A helical surface studded with both acidic and basic side chains poses an awkward chemical problem: a binder must pull these groups out of water, offer them polar partners in return, and find something to pack against between them. Here that surface belongs to a putative lipoprotein from Teredinibacter turnerae, or possibly one domain of it, and the binder is a nanobody. All structures and changes in binding below are a computational model's predictions, not experimental observations.

Target sequence: MHKRTLLVIALVFTVITGCSRHSELHEAMETMGDSFKAMRNETDKAKLQEELAAFKGALDIAIQQKIMPEDQSVFDEGMKKTQEALAQLEAAVASGNDAAIAEALKKVGGFRKEFHEKLGVK

Starting nanobody: QVQLVETGGGLVQAGGSLRLSCAASGNDISDYLMGWFRQAPGKQRELVAAIGANGRTNYADSVKGRFTISRDNTKGSVYLQMNSLKPEDTAVYYCAAEDIYDDDDVYHYWGRGTQVTVSS

Modelled complex:
Amino acid sequence: MHKRTLLVIALVFTVITGCSRHSELHEAMETMGDSFKAMRNETDKAKLQEELAAFKGALDIAIQQKIMPEDQSVFDEGMKKTQEALAQLEAAVASGNDAAIAEALKKVGGFRKEFHEKLGVK
Amino acid sequence: QVQLVETGGGLVQAGGSLRLSCAASGNDISDYLMGWFRQAPGKQRELVAAIGANGRTNYADSVKGRFTISRDNTKGSVYLQMNSLKPEDTAVYYCAAEDIYDDDDVYHYWGRGTQVTVSS
């Protein structure tokens, strides 16, 4: 334990409770993207399962976010389709079927790209 | 459109160190997966190290423990610290970038490369 930790813990606790939901969405989207890219080139089942868990955790955070009202229904549909494709990927990884893994990853990536483009967030 | 320029290559003795820099311009790279690749004469280009948008890193087995990738999004830069260099590290090193929202397995933007030569 560092001496700074005691004072920082009090300040960090206050800052954490005031954090913006937009910051949580952005970080979740980055984590999903990074995990997706890691899974595309991974052949080890244990590592695939780690990346899958990270992706799923970030997706659960992203689904809870509120964005501009006019975009919310497109965002929610994109998240739902991604979640459905993720369930297919989970099953494929559990089976160890490389072709099924590749196909499910393609669906996950495709929905992420499609809805990112539709929402014009870039 | 992202433009990438590598610097820091050169000639170094085995066991030495080099630090490569990659300067990005055009777009903010904060949502890009950034990678260092290398290509030795007569060989295929191979990934050496990658750093994600959230800062996570991945390394080729041949360089783990010797090379460190890092990024500075405020400067738009990516770095590769190469320690304990070996003659087999001799190659042209390329910086590459991929938007984390692209669904393919292809880095879309590439630098021109910088030569690293490790003499025995």

Numbering runs sequentially along each chain and follows no antibody scheme. At the start, the nanobody's CDR2 lies against target E30, T31 and D34 and reaches E51, while CDR3 spans target residues from M29 to N41 and from G109 to H116. Every substitution is in the nanobody, and each mutant is compared with the baseline, the best design up to that point.

I100→V, in CDR3, sharply lowers predicted affinity. The isoleucine rests against target E30 and G33 and makes a backbone-mediated hydrogen bond with R112. With valine, the model finds no reliable binding arrangement. Glycine leaves a hollow on a helix surface, and a side chain one carbon shorter may fail to fill it.

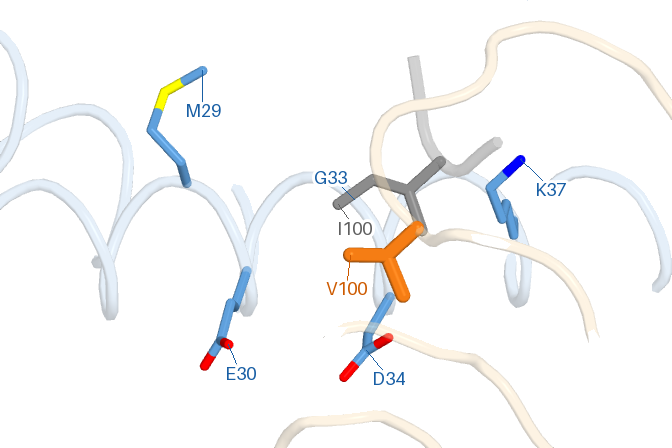
I100→V with target M29, E30, G33, D34 and K37, showing the old side chain in gray, the new one in orange and target residues in blue. Each close-up shows one of several predicted models, with close polar atoms joined by dashes; some don't hold up in repeat predictions, and the text doesn't count them.

The double mutant I100→L/Y101→H underperforms badly in silico. Beside I100, the baseline's Y101 lies against target M29, R112 and H116, whereas the mutant cannot be placed with confidence. Leucine branches differently from isoleucine and histidine offers a smaller ring than tyrosine, so either could spoil the fit.

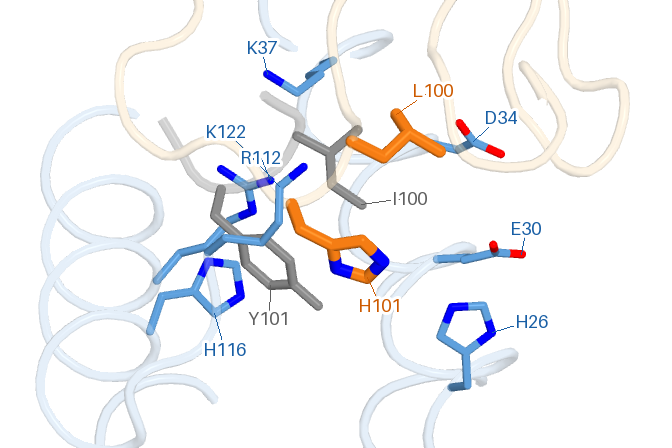
I100→L/Y101→H with target residues including E30, D34, R112 and H116.

With N54→T, in CDR2, predicted affinity rises substantially. Asparagine hydrogen-bonds to target T31 and D34 and rests against D34. Threonine keeps the side-chain and backbone hydrogen bonds with D34, gives up the one to T31, and now packs against E30 and T31. Its hydroxyl and methyl groups probably suit a spot that has both a carboxylate to satisfy and carbon surface to cover. This mutant becomes the baseline.

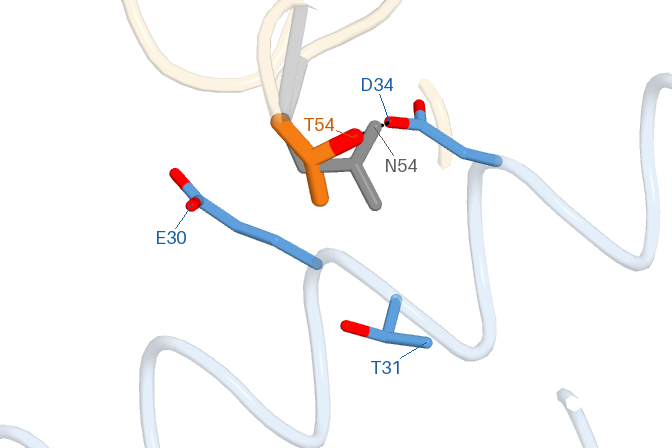
N54→T beside target E30, T31 and D34.

E98→Q/D105→S, in CDR3, outperforms the new baseline in silico. E98 forms salt bridges with target K37 and R40; glutamine trades these for a hydrogen bond to K37 and still lies against that lysine. Serine at 105, like the aspartate, touches target R40 and hydrogen-bonds to N41. Nanobody D103 also loses its salt bridge with target K113. A gain despite these lost ion pairs suggests that this very acidic loop benefits from less internal repulsion or a lower cost of shedding water, though neither substitution can be credited alone. Both are carried forward.

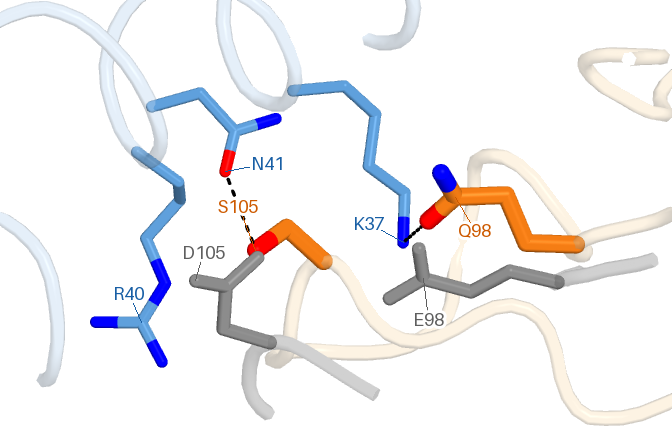
E98→Q/D105→S with target K37, R40 and N41.

G52→S/D99→K brings a steep fall in predicted affinity. G52, in CDR2, only grazes target D34, and D99, in CDR3, has a backbone hydrogen bond with target K37. The mutant yields no dependable complex. Serine may crowd a tight spot, or the new lysine may repel K37, and the two effects cannot be separated here.

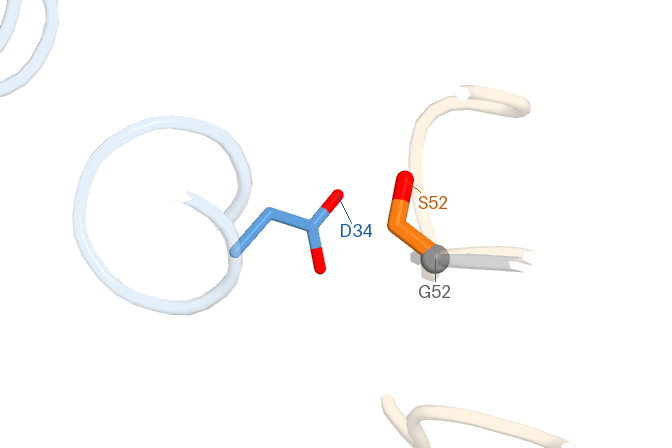
G52→S near target D34, with the mutant overlaid on the baseline pose.

A53→N, in CDR2, underperforms by a wide margin in silico. Alanine sits against target E30 and shares a backbone hydrogen bond with D34. The mutant docks differently, with asparagine hydrogen-bonding to the backbone of target K106 and making a backbone-mediated bond with E114. The larger amide plausibly does not fit the original site, and its new bonds do not appear to compensate.

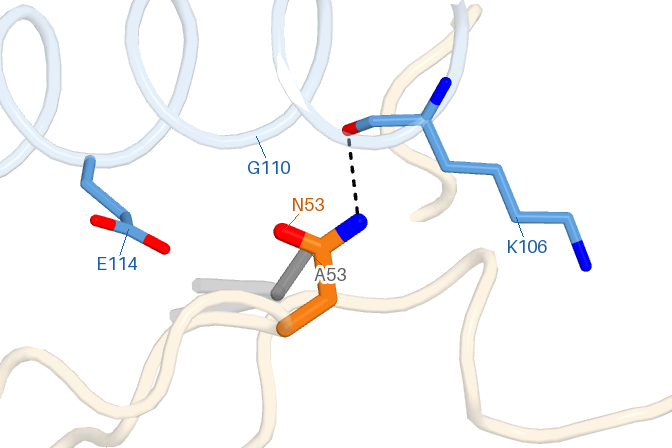
A53→N with target K106, G110 and E114, with the baseline nanobody overlaid on the mutant pose.

For S105→R, predicted affinity falls heavily. Serine fits against target R40 and hydrogen-bonds to N41, while the arginine mutant has no well-defined position on the target. A long cationic side chain next to target R40 and K37 probably brings both crowding and repulsion.

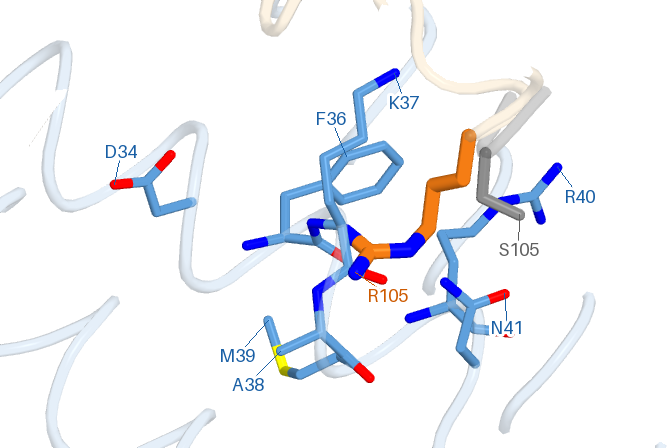
S105→R overlaid on the baseline pose, with target residues including K37, R40 and N41.

R56→K, in CDR2, strongly underperforms in silico. Arginine lies along target D34 and forms a salt bridge with E51; with lysine, the binding mode becomes uncertain. Both residues are positive, so the difference likely comes from arginine's longer reach or its flat guanidinium group, which is well shaped to pair with a carboxylate.

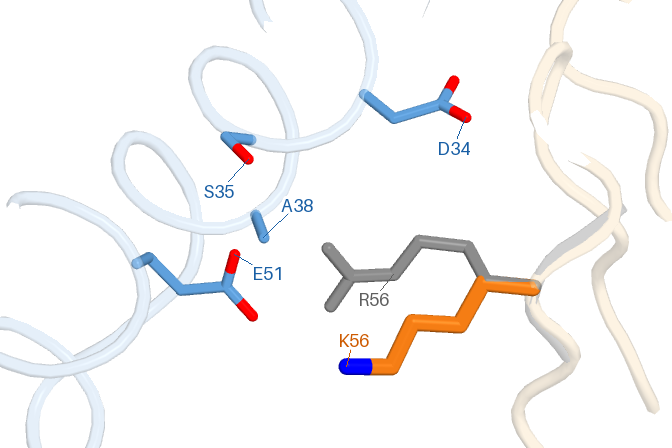
R56→K overlaid on the baseline pose, with target D34, S35, A38 and E51.

D31→L, in CDR1, causes a large fall in predicted affinity. The aspartate sits close to target E30, a pairing of like charges that looks unfavorable, yet leucine leaves no trustworthy docked structure. The contacts do not explain this loss.

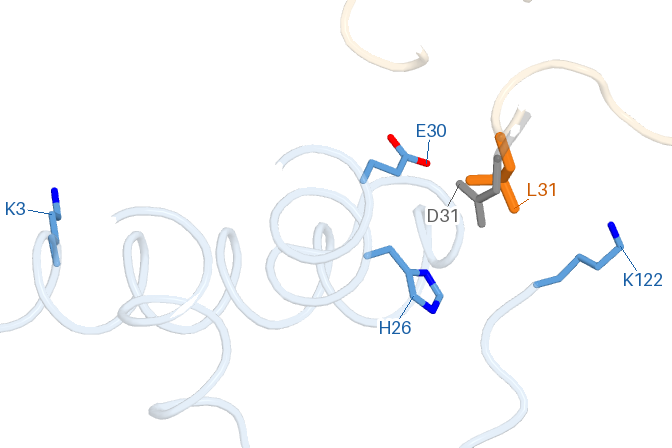
D31→L with target K3, H26, E30 and K122.

A53→S/D104→E falls far short of the baseline in silico. A53 meets target E30 and D34, and D104, in CDR3, makes a backbone hydrogen bond with target K37. The mutant's contacts cannot be assigned reliably. An added hydroxyl in close quarters or a longer acid in the loop could each be responsible.

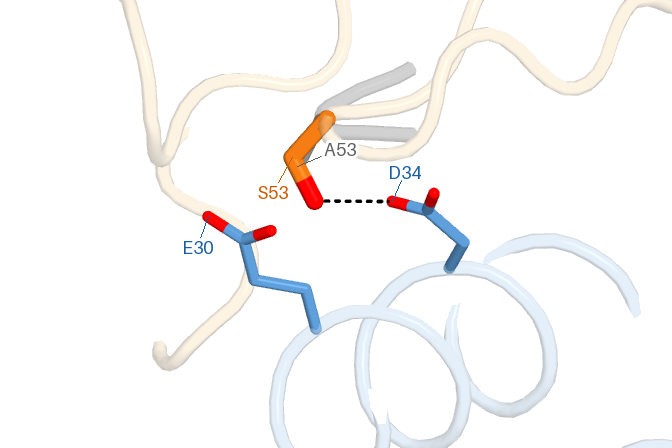
A53→S beside target E30 and D34.

With D102→H, in CDR3, predicted affinity drops markedly. D102 engages target K37 through a backbone hydrogen bond, and the histidine mutant settles into no convincing pose. The aspartate may help shape the loop around that lysine, or its charge may help attract it.

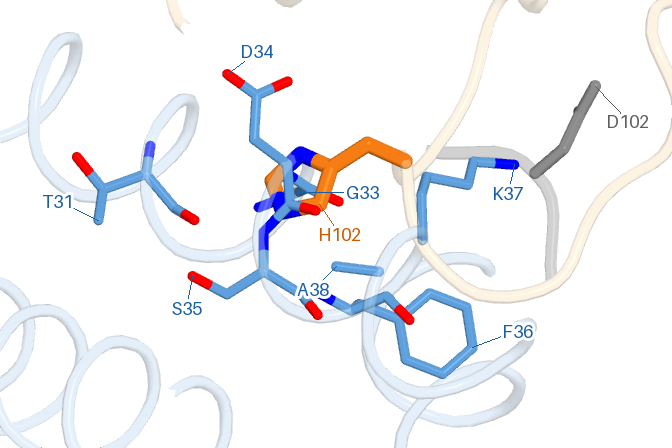
D102→H overlaid on the baseline pose, with target residues including G33, D34 and K37.

T54→N/Y101→K greatly underperforms in silico. Neither threonine's contacts with target E30, T31 and D34 nor tyrosine's with M29, R112 and H116 have a clear counterpart, because the mutant's placement is uncertain. Asparagine has already proved the poorer choice at 54 in these predictions, and lysine may add to the loss by putting a positive charge beside target R112.

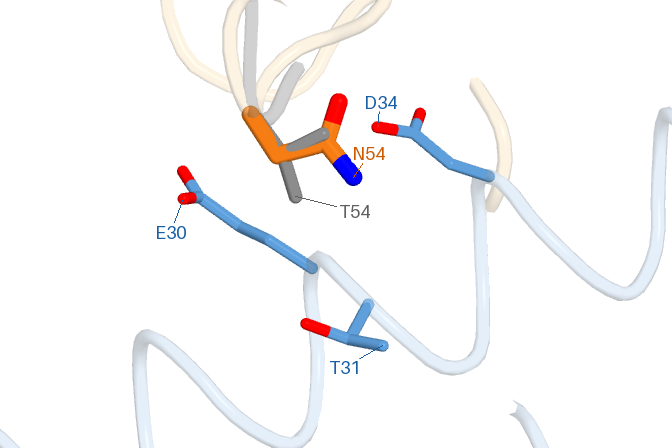
T54→N overlaid on the baseline pose, with target E30, T31 and D34.

Q98→W/Y101→G sends predicted affinity far down. In the baseline, Q98 hydrogen-bonds to target K37 and Y101 covers the patch around target M29; no credible complex emerges for the mutant. Tryptophan may be too bulky beside the lysine, while glycine removes the ring at 101 and probably loosens the loop. Either change might suffice.

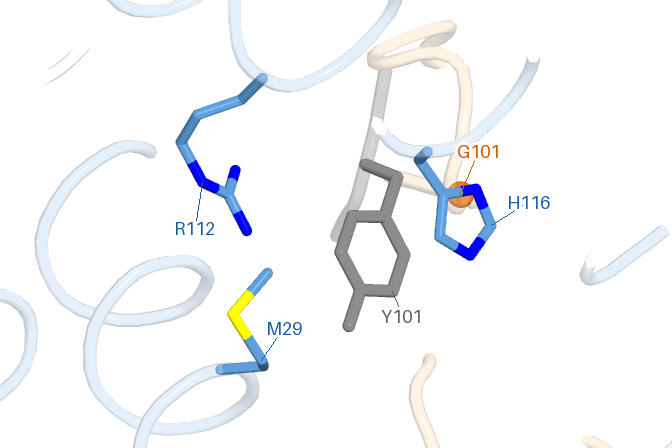
Y101→G overlaid on the baseline pose, with target M29, R112 and H116.

I100→F underperforms severely in silico. Isoleucine's fit against target E30 and G33 gives way to an unresolved binding mode. Since both the smaller valine and the larger phenylalanine lose, this spot seems to select for a particular shape, and hydrophobicity alone is not enough.

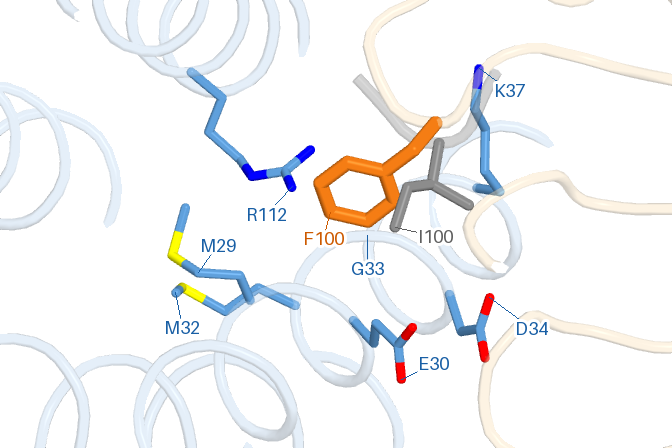
I100→F overlaid on the baseline pose, with target residues including E30, G33 and R112.

For D104→S, the fall in predicted affinity is large. Serine keeps the backbone hydrogen bond with target K37, but the nanobody shifts on the target. That contact does not account for the loss. Negative charge near target K37 and R40 may matter at this position, even though it appears dispensable at nanobody positions 98 and 105.

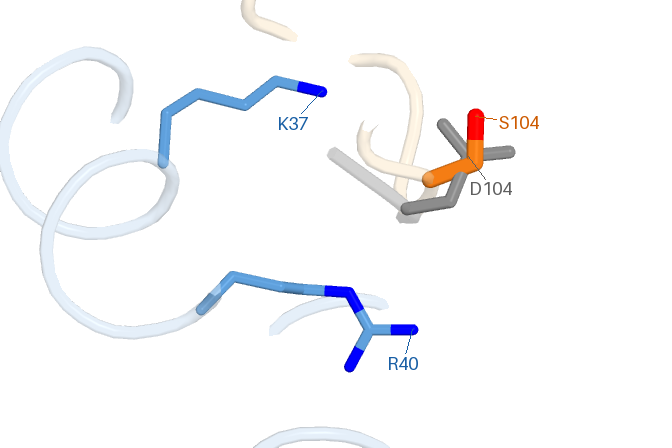
D104→S with target K37 and R40.

G52→Q performs much worse than the baseline in silico. Glycine makes only glancing contact with target D34, and with glutamine the model cannot seat the nanobody confidently. A light contact need not mean spare room: a side chain here may collide with the helix or distort CDR2.

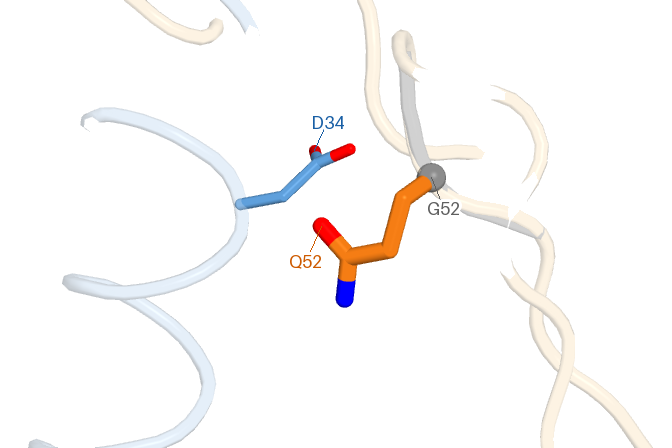
G52→Q overlaid on the baseline pose, next to target D34.

S30→K/D102→Q lowers predicted affinity considerably. S30, in CDR1, just brushes target E30, and lysine finds no consistent partner there despite its opposite charge. At 102, the backbone hydrogen bond with target K37 is replaced by a faint contact with K113, and the pose shifts. Together with D102→H, this suggests a preference for aspartate at 102, although the lysine may contribute to the loss.

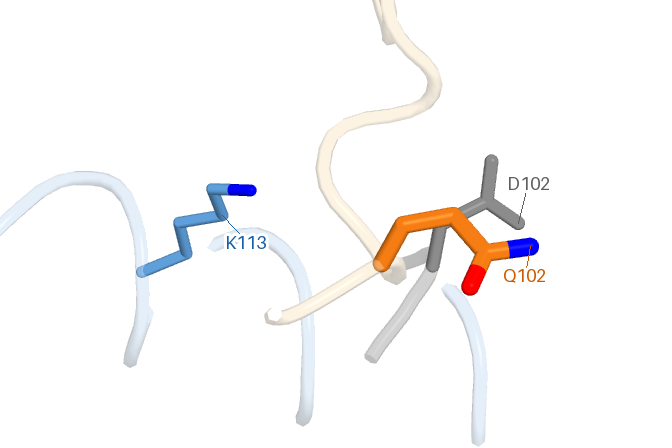
D102→Q near target K113, with the baseline nanobody overlaid on the mutant pose.

G52→N underperforms heavily in silico. Where glycine sits lightly beside target D34, asparagine gives no reliable arrangement. Every mutant with a side chain at 52 loses, which is consistent with a need for glycine's small size or backbone freedom.

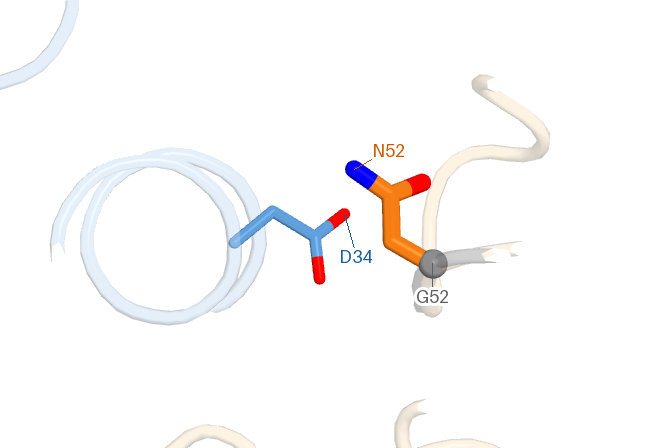
G52→N overlaid on the baseline pose, beside target D34.

The best design overall is N54→T/E98→Q/D105→S. It has a confidently modelled interface and far outperforms the starting nanobody in silico.

Final nanobody: QVQLVETGGGLVQAGGSLRLSCAASGNDISDYLMGWFRQAPGKQRELVAAIGATGRTNYADSVKGRFTISRDNTKGSVYLQMNSLKPEDTAVYYCAAQDIYDDDSVYHYWGRGTQVTVSS

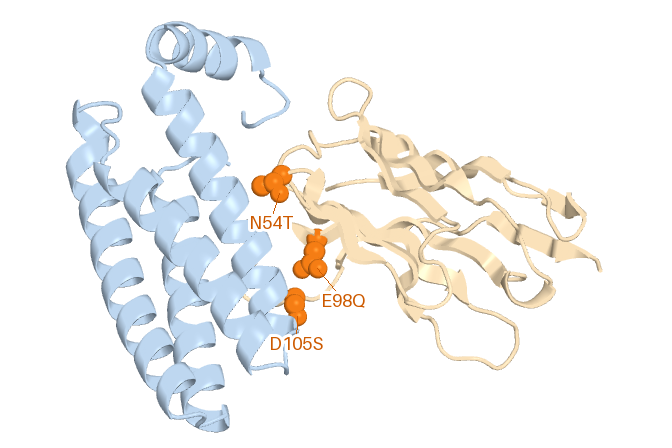
The whole final complex, with the target in pale blue, the nanobody in pale orange and the side chains that differ from the start as orange spheres.

Against the acidic patch of target E30, D34 and E51, the predictions favor a compact CDR2: glycine at 52, alanine at 53, threonine at 54 to combine packing with hydrogen bonding, and arginine at 56 for the salt bridge. In CDR3, they favor isoleucine at 100 over target G33 and retain tyrosine at 101 against target M29, R112 and H116, although that tyrosine is never changed on its own.

Around target K37, R40 and N41, the preferred loop is polar and selectively acidic. Aspartates stay at 102 and 104, within a run of backbone hydrogen bonds that also involves nanobody D99 and D103, while neutral glutamine at 98 and serine at 105 are favored as a pair.

The predictions argue against added bulk at 52 or 53, a different size at 100, lysine at 56, arginine at 105 and leucine in place of D31. On this highly charged surface, they appear to reward close fit and well-placed hydrogen bonds more than the greatest possible number of salt bridges.